# Shaping a minibinder against a GSKIP domain protein

The starting design is a 71-residue minibinder that sets two helices, a loop and a strand against the last helix of its target, a GSKIP domain-containing protein from Schizosaccharomyces.

Target sequence: MSNQQYQIELENAYCEFRNGLKEMSKKEDYLKVVTNEQVEATLAWENGEWVWEEQQGEGEEVELKKRFPTCESALLTMSPSFQRWFHNQLASRLSSLAQ

Starting binder: GPPITVKRFKVKNAAELKEVLREIFKENGKLLEDVIKPSEVRYLVDYLRKNGDPLVIITKDGTIYEIVVPN

Folding the sequences together gives this model.
């Protein structure tokens, strides 16, 4: 993925998902998130995948770094509150578009 | 008032949910591909199966679609 396309992906993810999180920041090369569960993490594109890395690991480690095909799949897997928010958004969108 | 139509569907997987959604949006003049991504369809199946709640869609003519994924 080109750097320009990556910057577009970061911006799109920020705009689309920020309201399902306690905090979300678009940084130069990654997204910083705080979930409503108070989990602090980063999301960045690396070698064809989105990498979720938790900031508050107990100093362990390697398994705090998980890979996902999409930004939303990372958020849906790692944050139950985001999962609930995303479902509500999707259900509302389907009803609105069926109008 | 106008009559209310309720249509209820049981679907077991993403392929079945996709076909029900396709018919709903076709009847409302929209292509499913313009409305929802394949990953979102798979997400809905997993969510509905896990939580047991129906997906409820109300169309412009007042038809209520209730879609469930059995456990």
């Amino acid at each position: 993925m080109s750097n320009q396309q990556y910057q577009i992906e970061l911006e799109n993810a920020y705009c689309e998902f920020r309201n399902g999180l306690k905090e979300m920041s678009k940084k130069e090369d990654y997204l910083k998130v705080v979930t409503n569960e108070q989990v602090e993490a980063t999301l960045a594109w690396e070698n064809g995948e989105w990498v979720w890395e938790e900031q508050q690991g107990e100093g362990e480690e390697v398994e705090l770094k998980k890979r996902f095909p999409t930004c939303e799949s990372a958020l849906l897997t790692m944050s139950p509150s985001f999962q609930r928010w995303f479902h509500n958004q999707l259900a509302s969108r389907l009803s609105s578009l069926a109008q | 008032g106008p009559p209310i139509t309720v249509k209820r569907f049981k679907v077991k997987n993403a392929a079945e949910l996709k076909e029900v959604l396709r018919e709903i949006f076709k009847e409302n003049g929209k292509l499913l591909e313009d409305v929802i991504k394949p990953s979102e369809v798979r997400y809905l199946v997993d969510y509905l199966r896990k939580n047991g709640d129906p997906l409820v869609i109300i169309t412009k003519d007042g038809t209520i679609y209730e879609i469930v994924v059995p456990n």

The binder's second helix rests Y43 and Y47 near target Q83 and H87, while its E40 forms a salt bridge with target R93. Further along, binder F25, I36 and I57 gather around target L94, and the second strand hydrogen-bonds to the target's tail.

Every structure here, and every gain, loss or tie, is computed rather than measured. Each round changes the current lead, the best binder so far.

## The second helix and the loop before it

Round 1 combines K37R, E40D, Y43R and Y47L. K37 grazes target E72, E40 pairs with target R93, and the tyrosines cover target L76, Q83, F86 and H87. On a budget reserved for better binders, does this set qualify? It doesn't: predicted binding drops sharply. No reliable pose emerges, though losing two aromatic rings is a plausible cause.

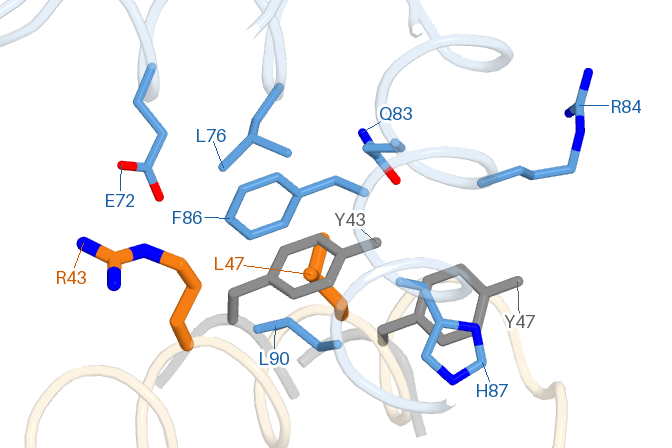
Y43R and Y47L near target Q83, F86 and H87, with old side chains in gray, new ones in orange and target residues in blue. These views use one predicted model apiece and draw its polar contacts as dashes; the text goes by what most predictions agree on, which may be fewer bonds.

Binder K30 touches target L97 and hydrogen-bonds to its backbone. Is K30R a neutral change? Yes, predicted binding is about the same, so the lead stays. Arginine makes both contacts too, suggesting that either long, positive side chain serves.

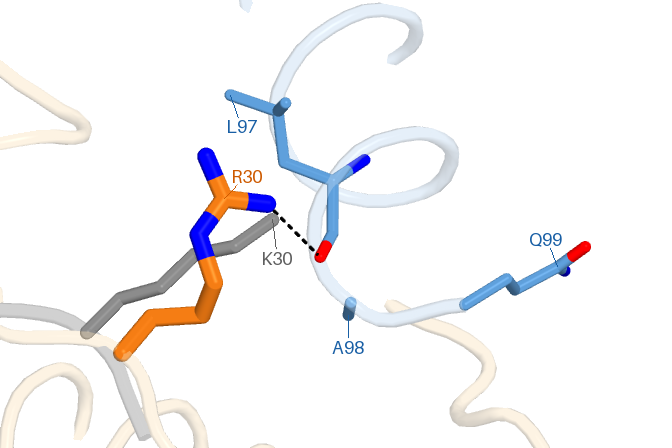
K30R beside target L97, A98 and Q99.

Binder I36 lies against target L90 and L94, while S39 has no steady partner. Would I regret ordering I36R with S39L? Probably, since modelled binding gets much worse. The pose is uncertain, but a charge among those leucines is likely costly.

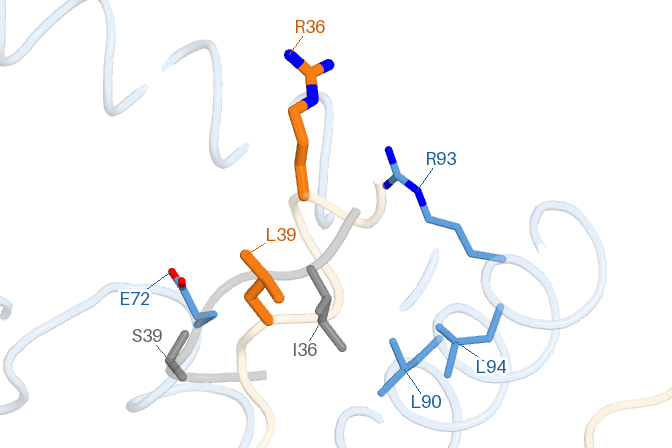
I36R and S39L with target E72, L90, R93 and L94.

Binder V35 touches target L97, and Y47 meets target Q83 and H87. What happens to predicted affinity with V35Q and Y47T? It falls, leaving no dependable pose. Both changes put polar groups on packing surfaces, so either could be responsible.

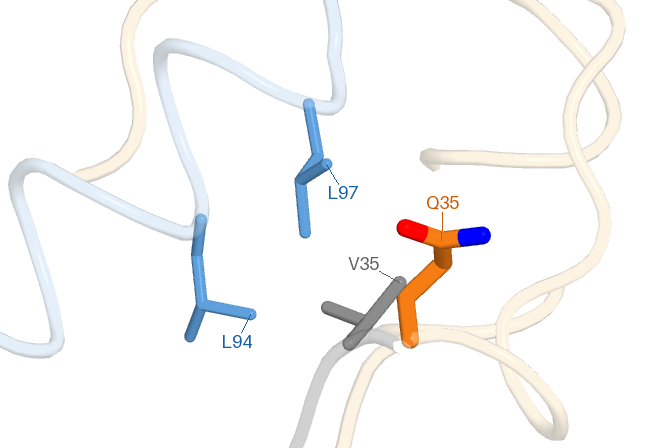
V35Q near target L94 and L97.

Round 5 pairs Y47N, at that same tyrosine, with K60E, where lysine touches target Q99 and shares a backbone hydrogen bond with target A98. Would you expect a less stable complex? Yes, it is predicted to be destabilised. With no trustworthy pose, the missing ring is only a suspect.

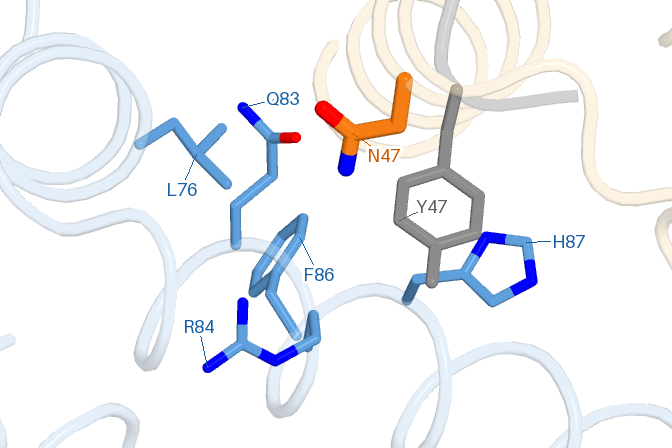
Y47N near target Q83, R84 and H87.

## The strand and the target's tail

Binder I57 sits on the second strand against target L94. Does I57L make the binder less effective? No, it is predicted to bind far better and becomes the current lead. Leucine keeps target L94 and reaches target L97, which binder I24 and N28 now touch too. Moving the side chain's branch outward probably improves the fit.

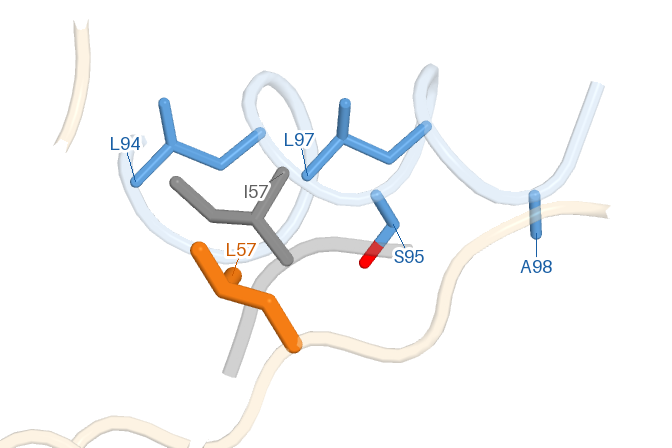
I57L beside target L94 and L97.

In the first helix, F25 contacts target L94 and L97, while the strand's T59 skims target L97 and A98. Does F25A with T59L earn a place in the budget? No, computed binding goes down steeply. L59 reaches target A98, but A25 loses target L94. Lost packing may contribute, though neither change is tested alone.

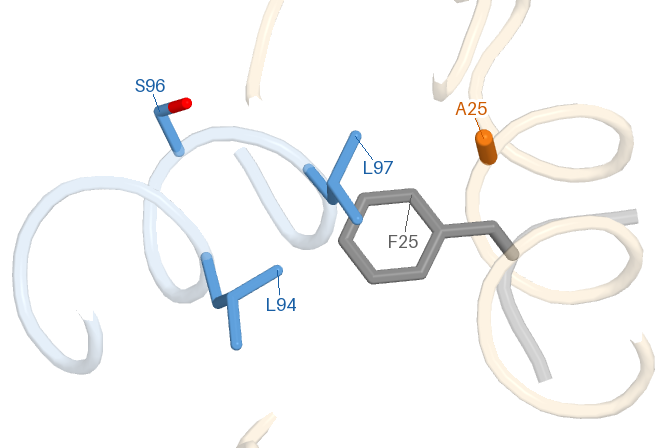
F25A with target L94, S96 and L97.

Round 8 brings V35Y, E40Y, I58P and T59N. V35 now touches target R93, and E40 pairs with that arginine while sitting near the negative target E16. I58 has a backbone bond to target A98, which T59 brushes. Is the set neutral? No, it is predicted to be beneficial, and all four carry forward.

Y35 meets target S96, while P58 and N59 make only glancing contact. Y40 hydrogen-bonds to target E16 and packs against target E72, F86 and L90, and binder K37 gains a salt bridge to target E16. Trading charge repulsion for aromatic packing could explain the gain, but the credit belongs to the set.

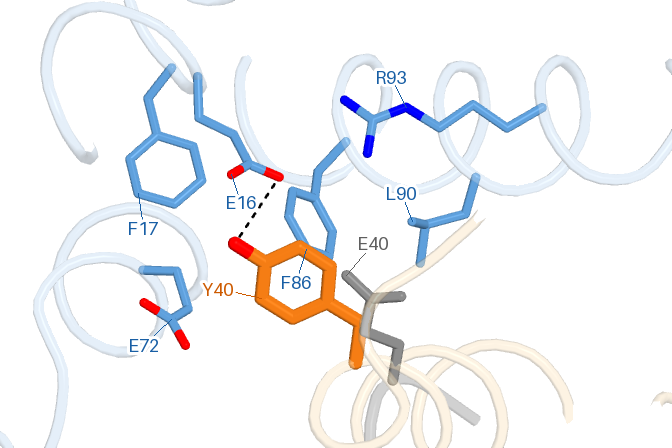
E40Y among target E16, E72, F86, L90 and R93.

## The tyrosines and the neighbouring leucine patch

Binder Y47 still rests on target Q83 and H87. Is Y47H an order I'd regret? Probably: predicted binding is much weaker. Histidine keeps target H87 but loses target Q83. This single change suggests that a smaller, more polar ring cannot replace tyrosine's broad surface.

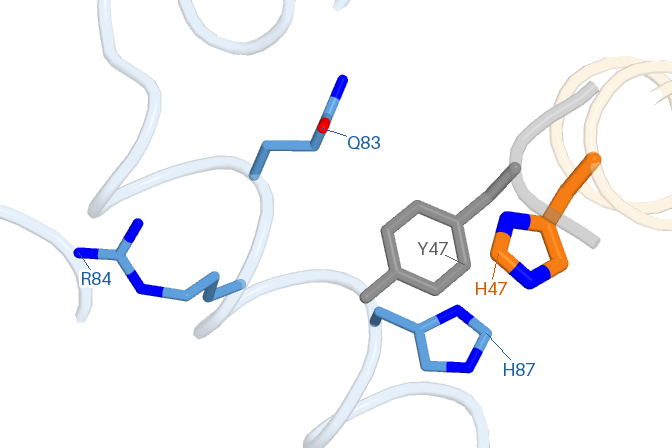
Y47H beside target Q83, R84 and H87.

Round 10 tries K30L, Y40E, L57K and P58I. K30 and P58 skim the target's tail, Y40 spans target E16, E72, F86 and L90, and L57 meets target L94. How does predicted affinity respond? It falls a long way. The pose shifts, and although E40 regains the bridge to target R93, K57 loses target L94. A charge at that hydrophobic position is one likely problem.

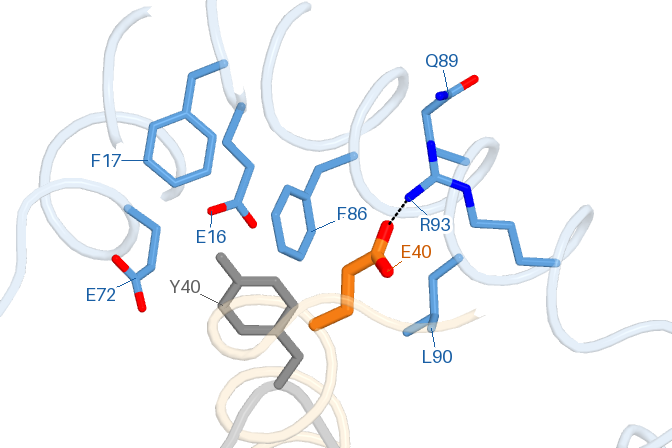
Y40E with target E16, F86, Q89, L90 and R93.

Binder Y43 hydrogen-bonds to target T70, E72 and H87 and lies against target L76 and F86. Should Y43W destabilise the complex? Yes, modelled stability declines. Tryptophan packs broadly, reaching target Q83 and L90, but the hydrogen bonds disappear. Extra bulk apparently does not make up for them.

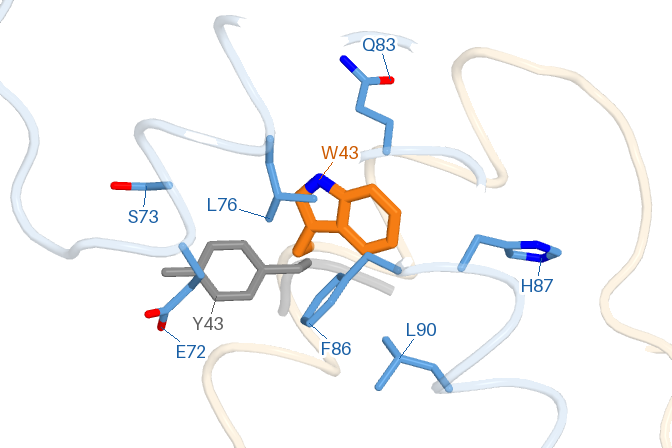
Y43W among target E72, L76, F86 and H87.

Binder I36 contacts target L90, R93 and L94, sharing the last with binder L57. Do I36Q and L57Q leave the binder less effective? Yes, far less, by prediction. No convincing pose results, but two polar amides probably suit this greasy patch poorly.

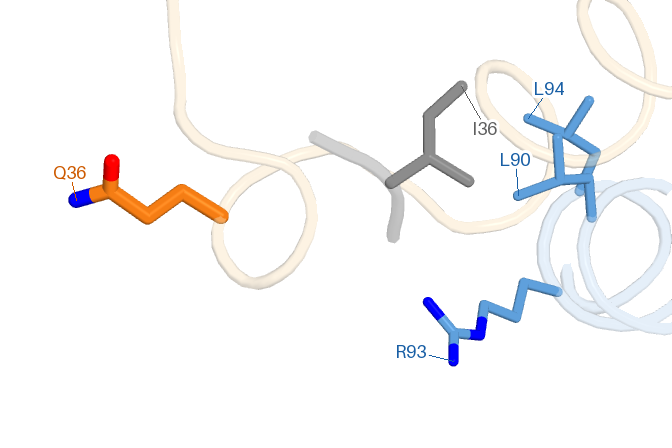
I36Q near target L90, R93 and L94, with the variant laid onto the earlier design's pose.

Round 13 couples Y40E, at the tyrosine bonded to target E16, with N71Q, at a binder terminus lacking steady contact. Does the pair merit the budget? It doesn't, as predicted binding drops heavily. E40 pairs with target R93 but gives up packing on target E72 and F86 and puts like charge near target E16. Since Q71 remains uninvolved, position 40 is the likely cause.

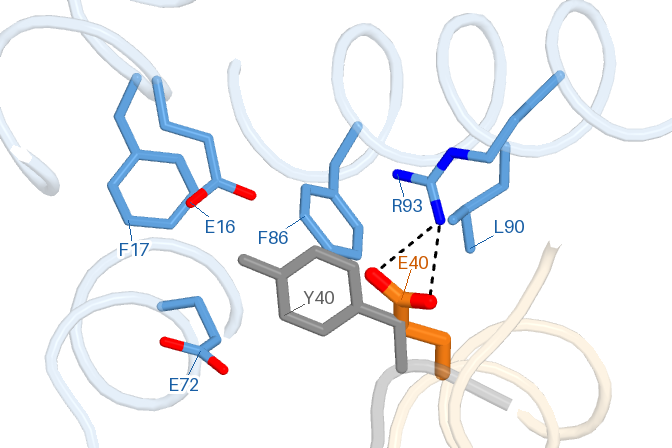
Y40E near target E16, E72, F86 and R93.

Next come Y35I, Y40E, L57I and P58Q, at residues touching target S96, E16, L94 and, lightly, the tail, respectively. Is this combination neutral? No, it is predicted to be strongly detrimental. I35 finds target L97 and Q58 makes a backbone bond to target Q99, but these apparently cannot offset reverting positions 40 and 57.

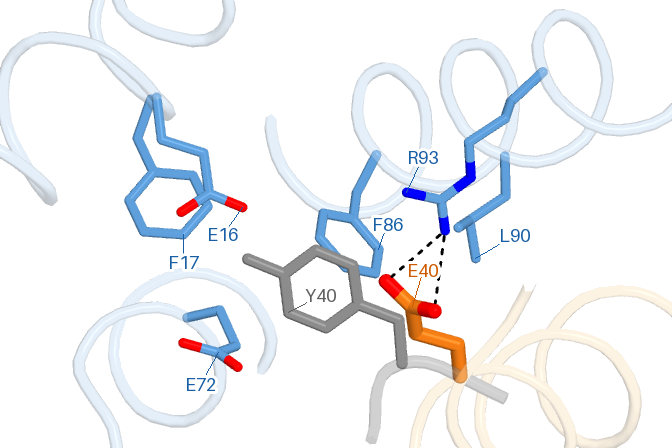
Y40E among target E16, F17, F86 and L90.

## The first helix, the loop and the interface edges

Binder F25 covers target L94 and L97, and I36 covers target L90, R93 and L94. Would I regret ordering F25A with I36L? No, predicted binding improves, and this becomes the current lead. The pose shifts: A25 keeps only target L97 and L36 only target R93, while binder L21 reaches target L97 and binder N28 meets target A98 and Q99.

The contacts don't clearly explain the gain. F25A was also part of a losing pair in round 7, so its effect may depend on its neighbours.

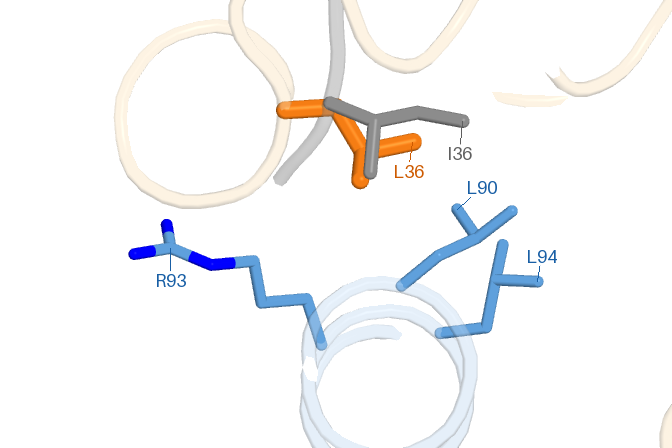
I36L beside target L90, R93 and L94.

Round 16 makes N28Y, K30I, Y47T and K60E. Binder N28, K30 and K60 hold the target's tail, the lysines through hydrogen bonds, while Y47 touches target H87. Where does predicted affinity go? Sharply down. Y28 and I30 both meet target L97, but those hydrogen bonds vanish and T47 has no steady partner. Both ends of the interface probably loosen.

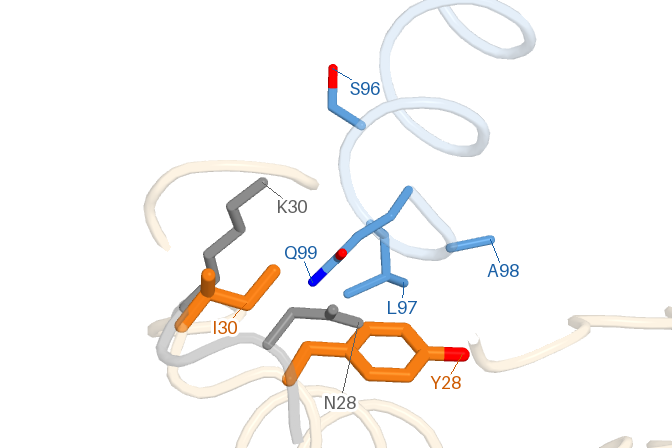
K30I and N28Y with target S96, L97, A98 and Q99.

Round 17 combines N28S, S39R, Y47I and K60L. S39 now hydrogen-bonds to target E16 and touches target F17 and E72; the others sit as just described. Would you expect destabilisation? Yes, a large loss is predicted. R39 gains a salt bridge to target E72 and I47 keeps target H87, but S28 hardly reaches the tail and L60 loses the backbone bond to target A98. A looser tail and the missing ring may outweigh the new bridge.

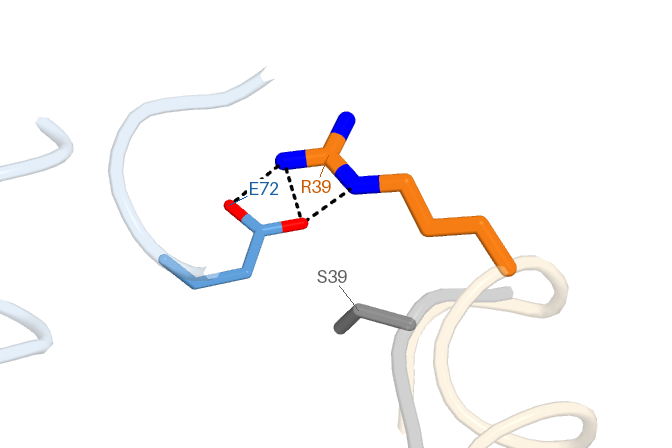
S39R beside target E72, with the old binder laid onto the new pose.

The binder loop's L32 nestles against target L97. Does L32W make binding less effective? Yes, in the model it does. Tryptophan only grazes that leucine, and binder L21 loses it too, suggesting that the ring is too bulky for this spot.

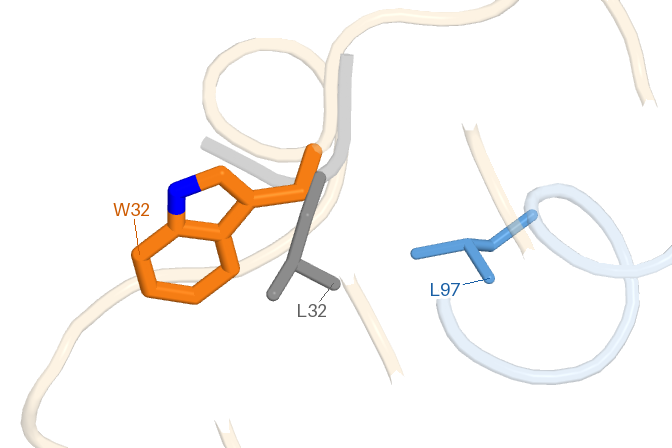
L32W next to target L97.

## What this target wants

The best design comes from round 15. It carries F25A, V35Y, I36L, E40Y, I57L, I58P and T59N, and is predicted to bind far better than the start, with a confidently modelled interface.

Final binder: GPPITVKRFKVKNAAELKEVLREIAKENGKLLEDYLKPSYVRYLVDYLRKNGDPLVLPNKDGTIYEIVVPN

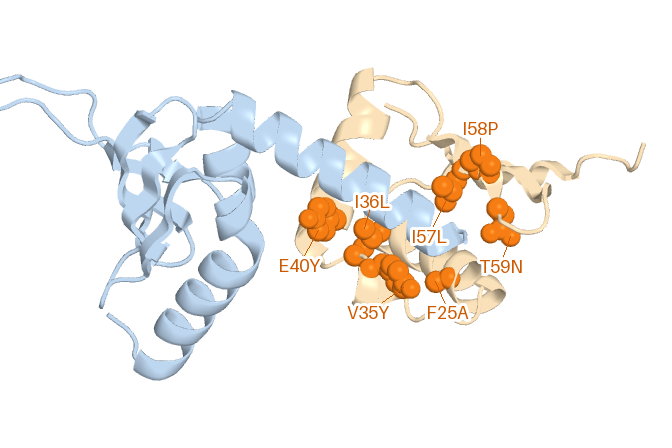
The final complex, with the target in pale blue, the binder in pale orange and side chains that differ from the start as orange spheres.

The predictions favor well-fitted hydrophobic side chains along target L90, L94 and L97, supplied by binder L21, L32, L44, L55 and L57. Leucine at 57 is the clearest single gain. Leucine at 36 and alanine at 25 are supported only as a pair, and Y35, P58 and N59 only as part of a set.

On the second helix, they favor tyrosines at 40, 43 and 47, covering target F86, H87 and L90. Every variant that replaces one of them fares worse. At the target's tail, they favor keeping binder N28 and the hydrogen bonds from positions 30 and 60, with lysine or arginine at 30.

They argue against charged or polar residues at binder positions 36 and 57, tryptophan at 32 or 43, and glutamate at 40, even though it offers a salt bridge.